User: How does this starting antibody Fv sit on its target, a periplasmic protein?

Target: MAAARVAFEANVDGREVWCSVSLDALNDHFGNNGTSSHDLLSAFEGGRVQIEEAARRALERNHGQSVELETNDFKTSRSM

Starting design: VH: EVKLVESGGGLVQPGGSRKLSCAASGFTFSDYHMAWVRQAPGKGPEWVAFINSNGNKKYYADTVTGRFTISRENAKNTLYLEMSSLRSEDTAMYYCARLPRGGSPPPVMDYWGQGTSVTVSS VL: DVVMTQTPLSLPVSLGDQASISCRSSQSLHLSGQPTYLHWYLQKPGQSPKLLIYKVSNRFSGVPDRFSGSGSGTDFTLKISRVEAEDLGVYFCSQTLVYPWTFGGGTKLEIK

A model of the two together, with the target as the first chain:
């Protein structure tokens, strides 16, 4: 099964490009513990700023073309 | 003119396999994401699978995960759906559809092929 | 999954009438500052679906202006201001906000 995802638009230099972010990324980085569509959308709203920033960086690497964000597209901090 | 032509359908026994093809023309195939959607008789469409423009991201409906594989050959302008372990509930018209990769159009299937019929019957 | 429910299932009309088709989603499709990914398709007899309206109210290329879409949240409407014979077929709403993408069960527009 494909993981659940949320579609959204990101802005790159005045141009709107559709993107998506996976359930796994929302779980790993924004505290989503549920699997319902409501929980997924709530996690998206809570992580909105970070998701949009990750999209901007990924779009720049992808020459302004739509991206499907995964867990690895977000900054992680691991204390060793 | 955007054109999508599916082929490879037909009658197949339960547990059998099929490989569907979708030939694309009239647009730069490698610039578009693609999807397969199926429609059982008298029912609404059901999304089956998605593949992004370069083929490195693939997503499947729960009803087909582990049994179906979407793929594409951009050099041949062709999209594929390999189906295995077929069941009677897989009986449907199978359409390929394209999605814009970038720009202002949303994630929506803007053009669909005419479909190829798959019938799973013992 | 987001369930899309269409009403009515069948809509008989006379040519020239206004037609109105409803689509309700099992959860809100609204995200602050984002477009609403609710779309409409027409499947004419013997044909594959064709995109009519995307993002609630935007007509796709070549779609006549007698088609209009509206709504927000969970409630959406497709209107046809003056039904023509070429408009008959089955209308589907669809959401692409959340995977898996889902479709309504359809509304059959019939000309009497």
């Amino acid at each position: 099964m494909a993981a659940a995802r949320v579609a959204f638009e990101a802005n790159v230099d005045g141009r709107e490009v559709w993107c998506s972010v996976s359930l796994d990324a929302l779980n790993d980085h924004f505290g989503n513990n549920g699997t319902s569509s409501h929980d997924l959308l709530s996690a998206f709203e809570g992580g909105r700023v970070q998701i949009e920033e990750a999209a901007r960086r990924a779009l720049e690497r992808n020459h302004g073309q739509s991206v499907e964000l995964e867990t690895n597209d977000f900054k992680t901090s691991r204390s060793m | 003119e955007v054109k999508l032509v599916e082929s490879g359908g037909g009658l197949v026994q339960p547990g059998g396999s099929r490989k569907l093809s979708c030939a694309a023309s009239g647009f730069t195939f490698s610039d578009y994401h693609m999807a397969w959607v199926r429609q059982a008789p008298g029912k609404g469409p059901e999304w089956v699978a998605f593949i992004n423009s370069n083929g490195n991201k693939k997503y499947y409906a729960d009803t087909v995960t582990g049994r179906f594989t979407i793929s594409r050959e951009n050099a041949k302008n062709t999209l594929y759906l390999e189906m295995s372990s077929l069941r009677s509930e897989d009986t449907a018209m199978y359409y390929c559809a394209r999605l814009p990769r970038g720009g202002s159009p949303p994630p929506v299937m803007d053009y669909w092929g005419q479909g190829t019929s798959v019938t799973v019957s013992s | 999954d987001v369930v899309m429910t269409q009403t009515p299932l069948s809509l008989p009309v006379s040519l020239g009438d206004q037609a109105s088709i409803s689509c309700r989603s099992s959860q809100s499709l609204h995200l602050s500052g984002q477009p609403t990914y609710l779309h409409w398709y027409l499947q004419k007899p013997g044909q594959s679906p064709k995109l009519l309206i995307y993002k609630v109210s935007n007509r796709f290329s070549g779609v006549p202006d007698r088609f209009s879409g509206s709504g927000s949240g969970t409630d959406f409407t497709l209107k046809i201001s003056r039904v023509e014979a070429e408009d008959l077929g089955v209308y589907f709403c669809s959401q692409t906000l959340v995977y898996p993408w889902t479709f309504g069960g359809g509304t059959k527009l019939e000309i009497k």

Advisor: Numbering is sequential along each chain, and residues without a chain label are the target's. Light-chain loops lie along the Arg5–Glu9 strand and against helix residues Leu41 and Phe44. The heavy chain covers Trp18 and reaches Gln65, Ser66, Glu68 and Glu70. All structures and binding effects here are computed rather than measured.

User: What about heavy-chain Pro107Ser with light-chain Leu31Tyr and Ser32Val? The proline rests on Trp18, the leucine meets Leu41, Phe44 and Glu45, and the serine's backbone hydrogen-bonds to Glu45 and Arg48.

Advisor: Predicted binding is weaker. No reliable pose emerges, so the cause is unclear.

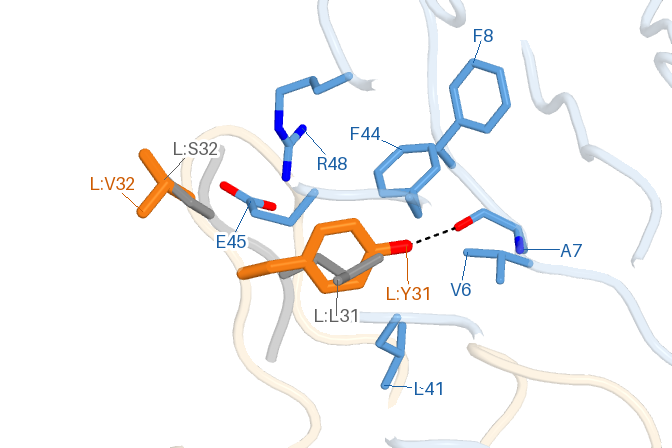
Light-chain Leu31Tyr and Ser32Val near Phe44 and Arg48, with old side chains gray, new ones orange and target residues blue. Here and below, any dashes link polar atoms that lie close in one sampled model; only those that persist from model to model count as bonds in the text.

User: And heavy-chain Lys57Asn with Pro107Leu? Lys57 forms a salt bridge with Glu70 and bonds to Glu68's backbone.

Advisor: This pair is predicted to diminish binding, again without a dependable pose. Losing the salt bridge or the proline's rigid ring could contribute.

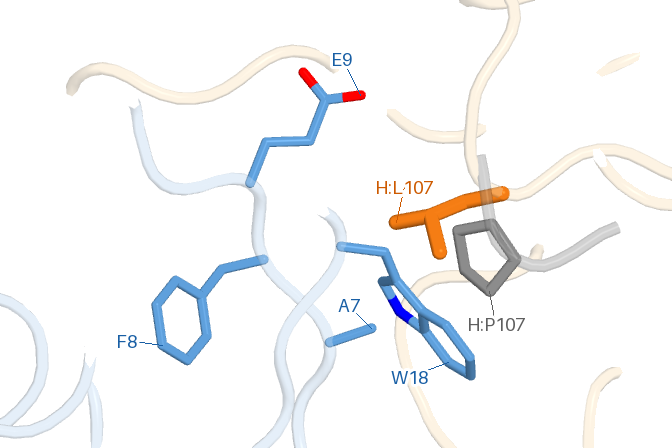
Heavy-chain Pro107Leu near Trp18.

User: Light-chain Gly33 grazes Arg48, and light-chain Val98 leans on Leu41. What if they become Gly33Lys and Val98Asn?

Advisor: Predicted binding is about the same, and the parent sequence stays. Both new side chains only brush the target, suggesting that the valine's contact contributes little.

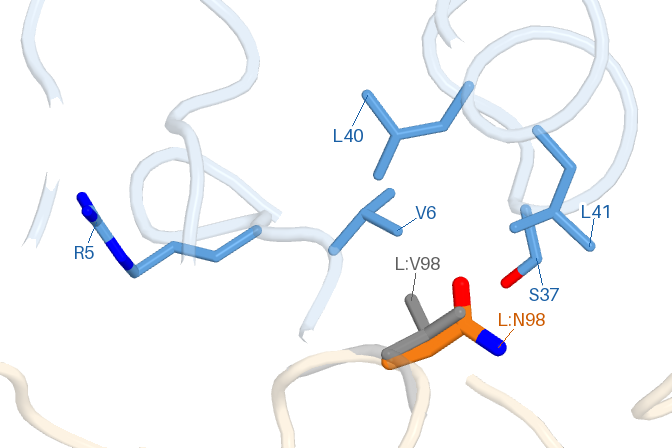
Light-chain Val98Asn near Leu40 and Leu41.

User: How about light-chain Leu31Ile, Ser32Arg and Pro35Ala? The first two face the helix, and the proline touches Glu9.

Advisor: Predicted binding hardly changes, so these are dropped. Light-chain Ile31 retains only Phe44, and light-chain Arg32 keeps a backbone bond to Arg48 despite their like charges. Light-chain Tyr37 settles against Glu9, perhaps compensating as the alanine loses its hold.

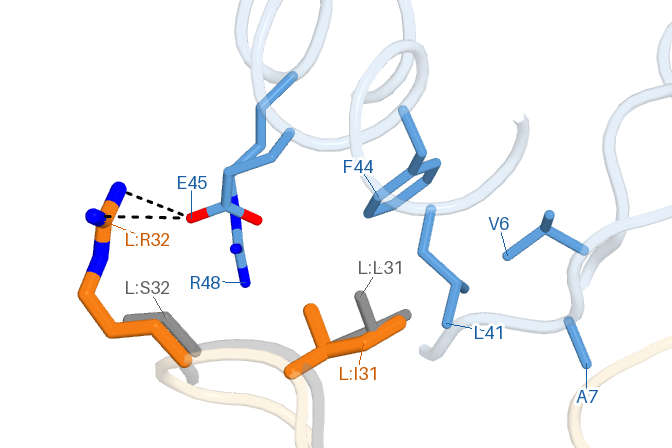
Light-chain Leu31Ile and Ser32Arg near Phe44 and Arg48.

User: Take light-chain Leu31Phe, at the helix contact, with Thr96Asp, where threonine skims Ala7.

Advisor: The variant is predicted to diminish binding, and its placement is uncertain. A charge beside nonpolar Ala7 might be costly, but neither replacement is isolated.

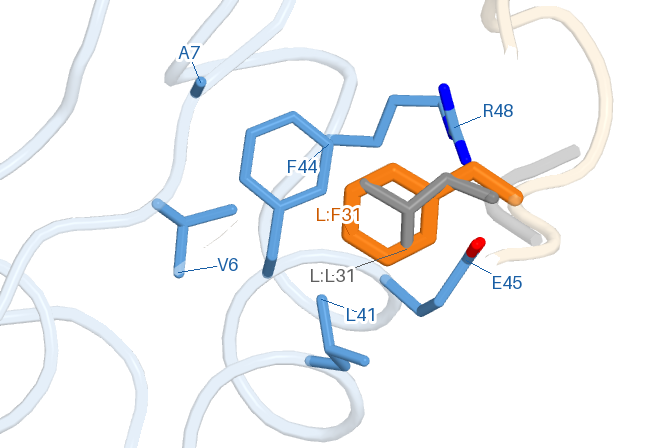
Light-chain Leu31Phe near Leu41 and Phe44.

User: What about heavy-chain Lys57Gln and Gly103Asn? The lysine holds Glu68 and Glu70, while the glycine scarcely reaches Glu16, Val17 and Trp18.

Advisor: Predicted binding is stronger, and this becomes the parent sequence. Heavy-chain Gln57 lies against Glu68. Heavy-chain Asn103 contacts Val17 and hydrogen-bonds to the backbones of Trp18, Gln65 and Ser66, while heavy-chain Pro105 gains packing nearby. A better-seated loop may outweigh the lost salt bridge, though either replacement could be responsible.

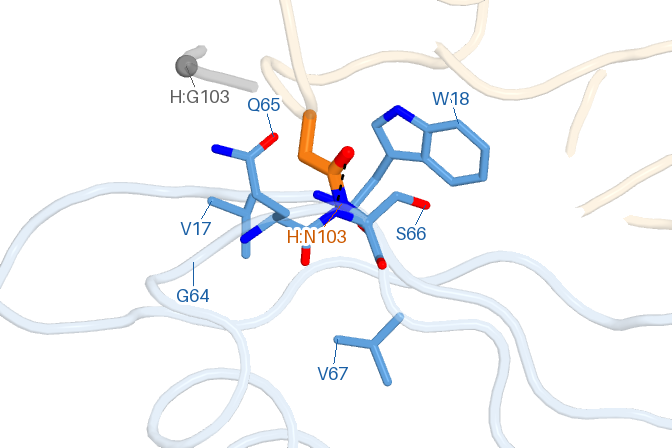
Heavy-chain Gly103Asn near Trp18, Gln65 and Ser66, with the old binder overlaid on the new pose.

User: Consider heavy-chain Pro105Ile with light-chain Gln27Tyr and Leu97Glu. The proline touches Glu9, Glu16 and Val17, the glutamine Ser37 and His38, and the leucine Leu41, its backbone pairing with Ala7.

Advisor: Predicted binding is much weaker, with no trustworthy pose. Placing a carboxylate against hydrophobic Leu41 is one plausible cost.

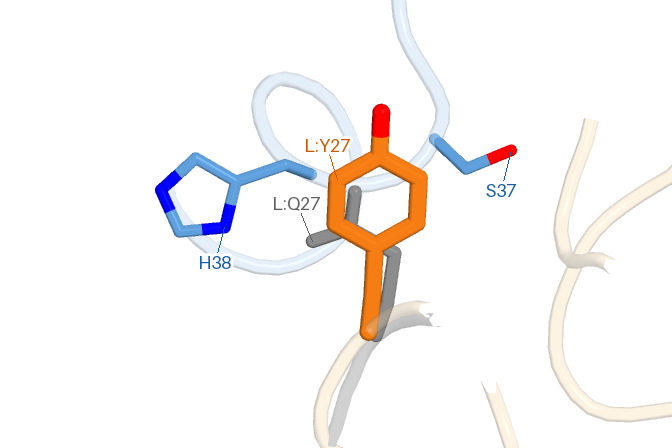
Light-chain Gln27Tyr near Ser37 and His38.

User: And heavy-chain His33Val with light-chain Tyr99Met? The histidine contacts Trp18 and Ser66. The tyrosine covers Ala4 and Arg5, pairing with the latter's backbone.

Advisor: Together they are predicted to diminish binding. The methionine keeps Arg5 but loses Ala4, the valine makes no lasting contact, and heavy-chain Asn103 loses its Trp18 bond. These losses apparently outweigh new bonds from heavy-chain Ser104.

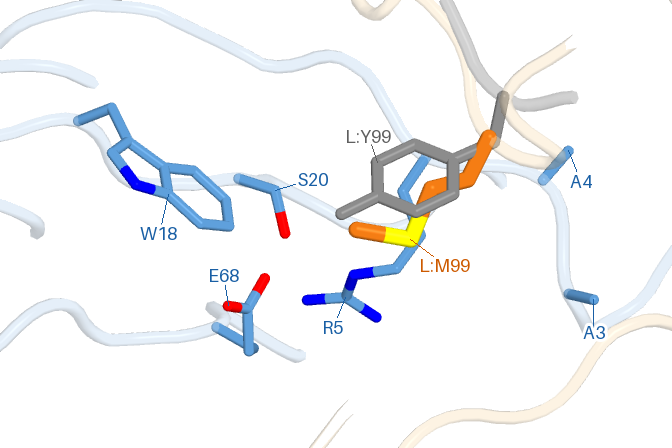
Light-chain Tyr99Met near Ala4 and Arg5.

User: What happens with heavy-chain Gly102Gln and Pro107Asn? The glycine grazes Trp18, on which the proline rests.

Advisor: Predicted binding is far weaker. The asparagine touches and hydrogen-bonds to Trp18, but the glutamine merely brushes Glu16, and heavy-chain Asn103 lets go of Val17 and Trp18. Replacing glycine and proline may disturb the loop's shape.

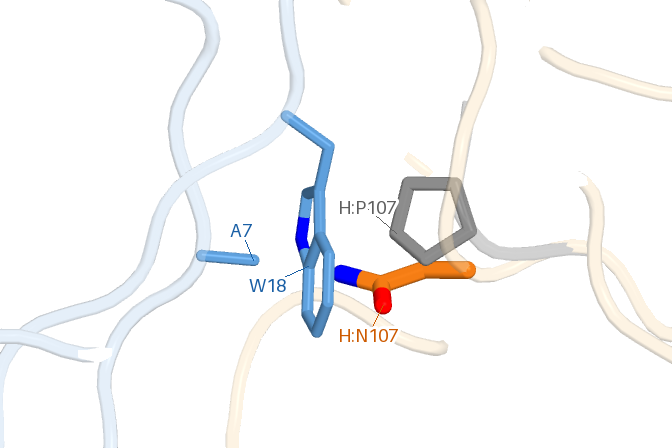
Heavy-chain Pro107Asn near Ala7 and Trp18.

User: How about heavy-chain Tyr59Ile with light-chain Leu31Phe and Val98Ile? The tyrosine bonds to Arg5 and touches Glu68, the leucine now meets Phe44 and Glu45, and the valine Leu41.

Advisor: This combination is predicted to boost binding and becomes the parent sequence. Light-chain Phe31 nestles among Val6, Phe8, Leu41 and Phe44, and light-chain Ile98 reaches Ser37 and Leu40. Heavy-chain Ile59 still lies against Arg5 and Glu68, without the hydrogen bond. Fuller hydrophobic packing probably helps, so the earlier result with phenylalanine may reflect light-chain Thr96Asp or the different parent sequence.

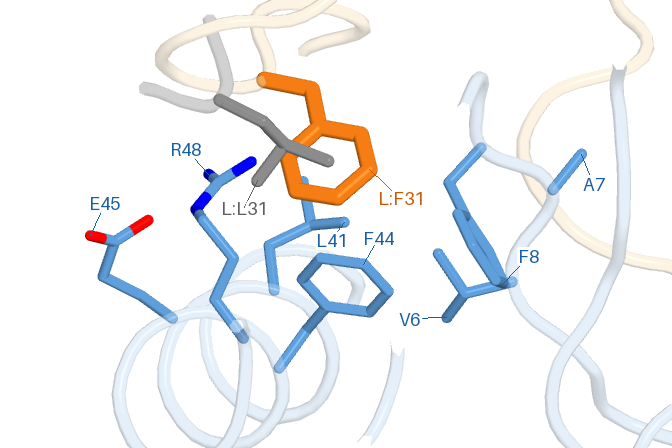
Light-chain Leu31Phe near Val6, Phe8, Leu41 and Phe44.

User: Take heavy-chain Pro107Met with light-chain Pro35Arg and Tyr99Asp. The prolines touch Trp18 and Glu9 respectively. The tyrosine now contacts Arg5 and Ser20 and hydrogen-bonds to Glu68.

Advisor: Predicted binding is much weaker, and no pose is convincing. The aspartate could repel Glu68, although both proline replacements are also suspects.

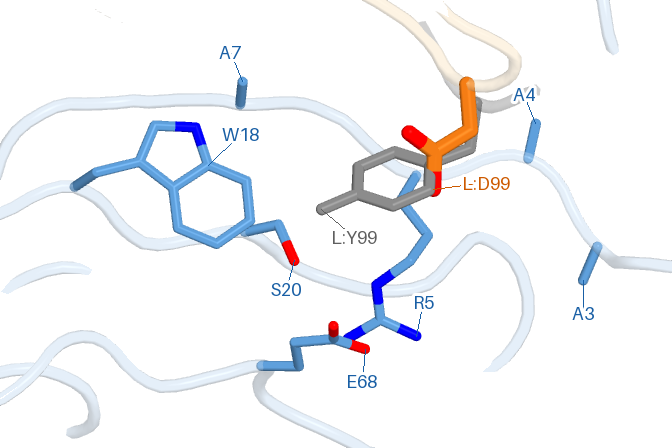
Light-chain Tyr99Asp near Arg5 and Glu68.

User: And light-chain Tyr37Asn with Ile98Pro? The tyrosine covers Ala7, and the isoleucine meets Ser37 and Leu40.

Advisor: They are predicted to diminish binding sharply, leaving the pose unresolved. Proline might distort the stretch that pairs with the target's strand, while asparagine offers Ala7 less cover.

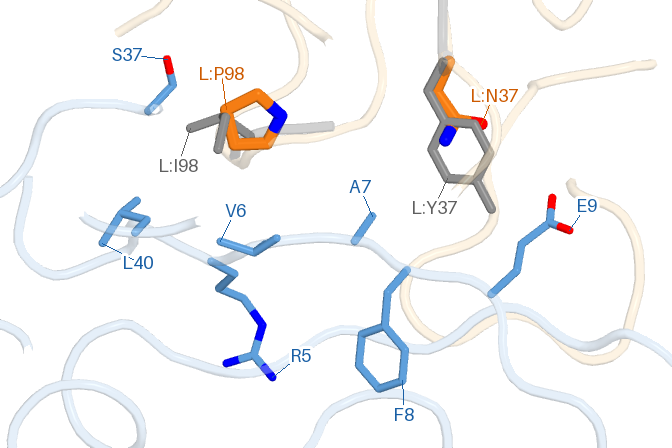
Light-chain Ile98Pro and Tyr37Asn near Ala7 and Leu40, with the variant overlaid on the earlier pose.

User: What about heavy-chain Gln57Trp and light-chain Ile98Leu? The glutamine bonds to the backbones of Val67 and Glu68, and the isoleucine sits against Ser37 and Leu40.

Advisor: Predicted binding is weaker. The tryptophan touches Arg5 and Glu68 without those bonds, and the leucine shifts to Val6. Heavy-chain Phe50 and Ile59 both lose Glu68, possibly crowded by the larger ring.

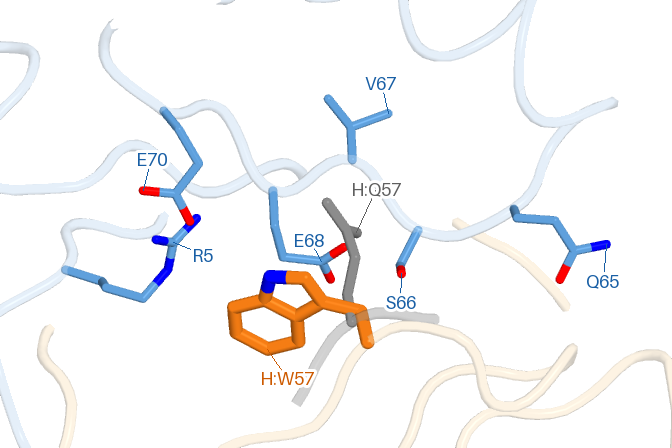
Heavy-chain Gln57Trp near Arg5 and Glu68.

User: Light-chain Tyr99 bonds to Glu68, and light-chain Trp101 rests on Trp18. How do Tyr99Phe and Trp101Phe fare?

Advisor: Far weaker binding is predicted. Light-chain Phe99 contacts Arg5 and Trp18 but lacks the hydroxyl for Glu68, while light-chain Phe101 has no stable contact. Both losses could matter, even though the rings remain aromatic.

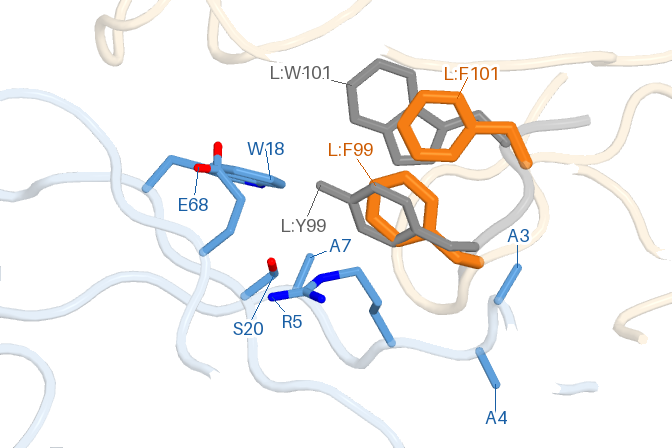
Light-chain Tyr99Phe and Trp101Phe near Trp18 and Glu68.

User: And heavy-chain Asn54His with light-chain Pro35Arg? The asparagine hydrogen-bonds to Gln65, and the proline touches Glu9.

Advisor: The pair is predicted to diminish binding. Histidine stays against Gln65 without the bond, and arginine meets Glu9 without forming a salt bridge. A polar interaction thus seems lost with nothing in return.

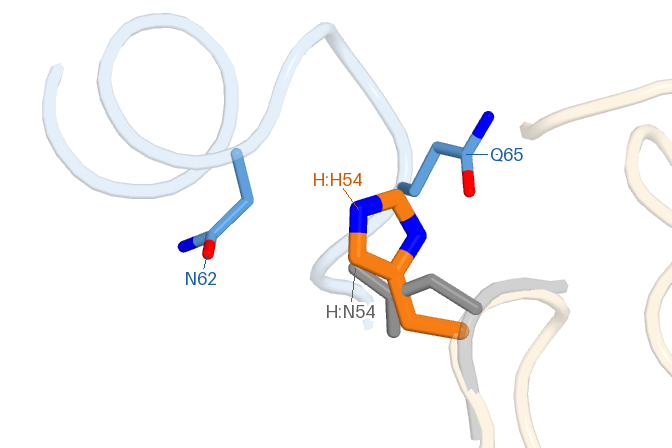
Heavy-chain Asn54His near Asn62 and Gln65.

User: Consider heavy-chain His33Asn and Gln57Ser with light-chain Gln34Ile. The histidine now touches Val67, and the heavy-chain glutamine bonds to the Val67–Glu68 backbone. The light-chain glutamine lies on Phe8 and bonds to Glu9's backbone.

Advisor: Predicted binding is much weaker. The asparagine makes only glancing contact, the serine just touches Glu68, and the isoleucine turns to Phe44. Light-chain Phe31 also loses Val6 and Phe8. The glutamines' bonds to the target backbone probably helped anchor both chains.

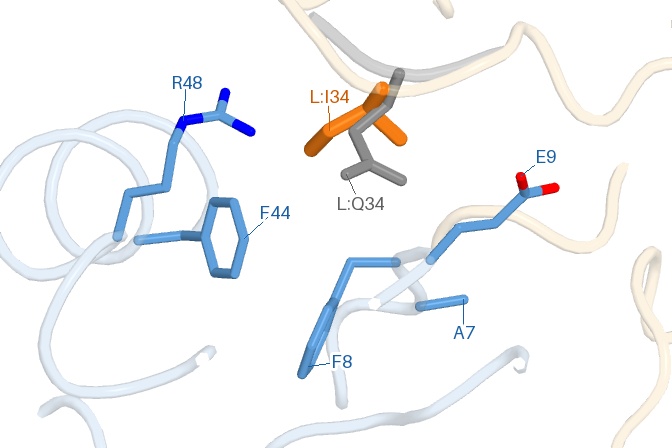
Light-chain Gln34Ile near Phe8, Glu9 and Phe44.

User: What about heavy-chain Phe50Val, Asn103Trp and Ser104Ile? The phenylalanine contacts Trp18, Val67 and Glu68, while the other two currently have no persistent contact.

Advisor: These are predicted to diminish binding greatly. The tryptophan reaches Arg15, but neither valine nor isoleucine engages, and light-chain Tyr99 loses its Glu68 bond. Removing the phenylalanine ring may leave a gap.

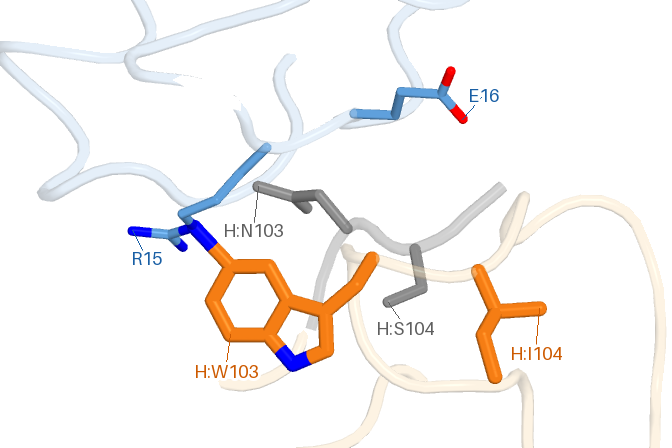
Heavy-chain Asn103Trp and Ser104Ile near Arg15 and Glu16, with the old binder overlaid on the new pose.

User: And heavy-chain His33Asp with light-chain Tyr99Arg? The histidine rests on Val67, and the tyrosine contacts Arg5, Ser20 and Glu68.

Advisor: Predicted binding is stronger, and both are kept. The aspartate hydrogen-bonds to Ser66. The arginine preserves backbone pairing with Arg5 and forms a salt bridge with Glu68, which may outweigh repulsion from Arg5. Heavy-chain Asn103 also gains Arg15 and Glu16. Neither replacement can take sole credit.

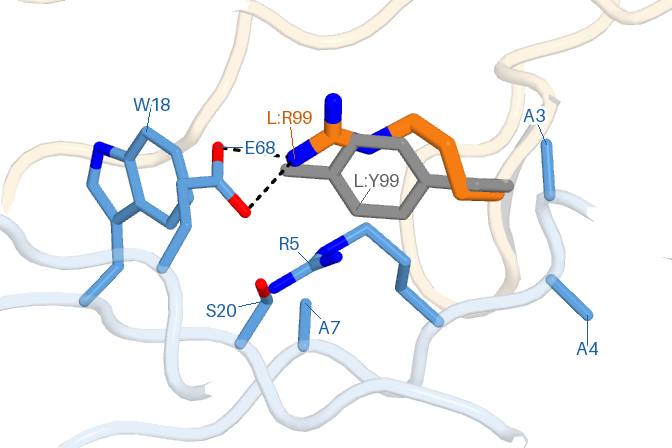
Light-chain Tyr99Arg near Arg5 and Glu68.

User: Which design comes out best, and what does this target want?

Advisor: That last variant, with far stronger predicted binding than the start. It carries heavy-chain His33Asp, Lys57Gln, Tyr59Ile and Gly103Asn, plus light-chain Leu31Phe, Val98Ile and Tyr99Arg.

Final design: VH: EVKLVESGGGLVQPGGSRKLSCAASGFTFSDYDMAWVRQAPGKGPEWVAFINSNGNQKIYADTVTGRFTISRENAKNTLYLEMSSLRSEDTAMYYCARLPRGNSPPPVMDYWGQGTSVTVSS VL: DVVMTQTPLSLPVSLGDQASISCRSSQSLHFSGQPTYLHWYLQKPGQSPKLLIYKVSNRFSGVPDRFSGSGSGTDFTLKISRVEAEDLGVYFCSQTLIRPWTFGGGTKLEIK

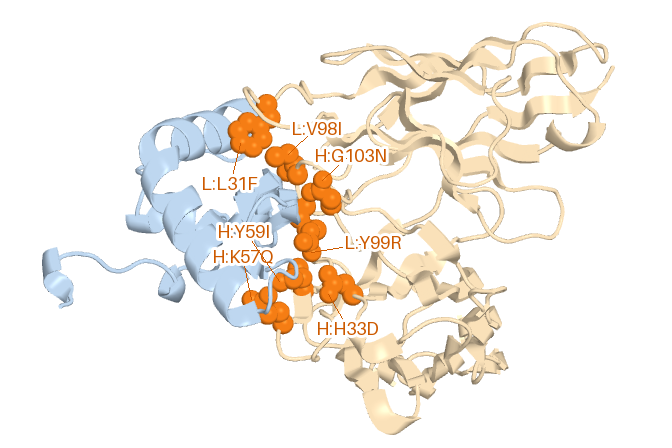
The final complex, with the target pale blue, the binder pale orange and changed side chains as orange spheres.

The predictions favor hydrophobic packing from light-chain Phe31 among Val6, Phe8, Leu41 and Phe44, from light-chain Ile98 against Leu40, and from heavy-chain Phe50 and Pro107 against Trp18. Light-chain Leu97 and Arg99 pair with the target strand's backbone, and the arginine supplies a positive partner for Glu68. Amides at light-chain 34 and heavy-chain 57 and 103 bond to the target backbone, while heavy-chain Asp33 suits Ser66.

Because replacements came in groups, the warnings are tentative. The predictions disfavor acidic residues at light-chain 96, 97 and 99, proline at light-chain 98, shrinking the aromatics at heavy-chain 50 or light-chain 37 and 101, and replacing heavy-chain Pro107.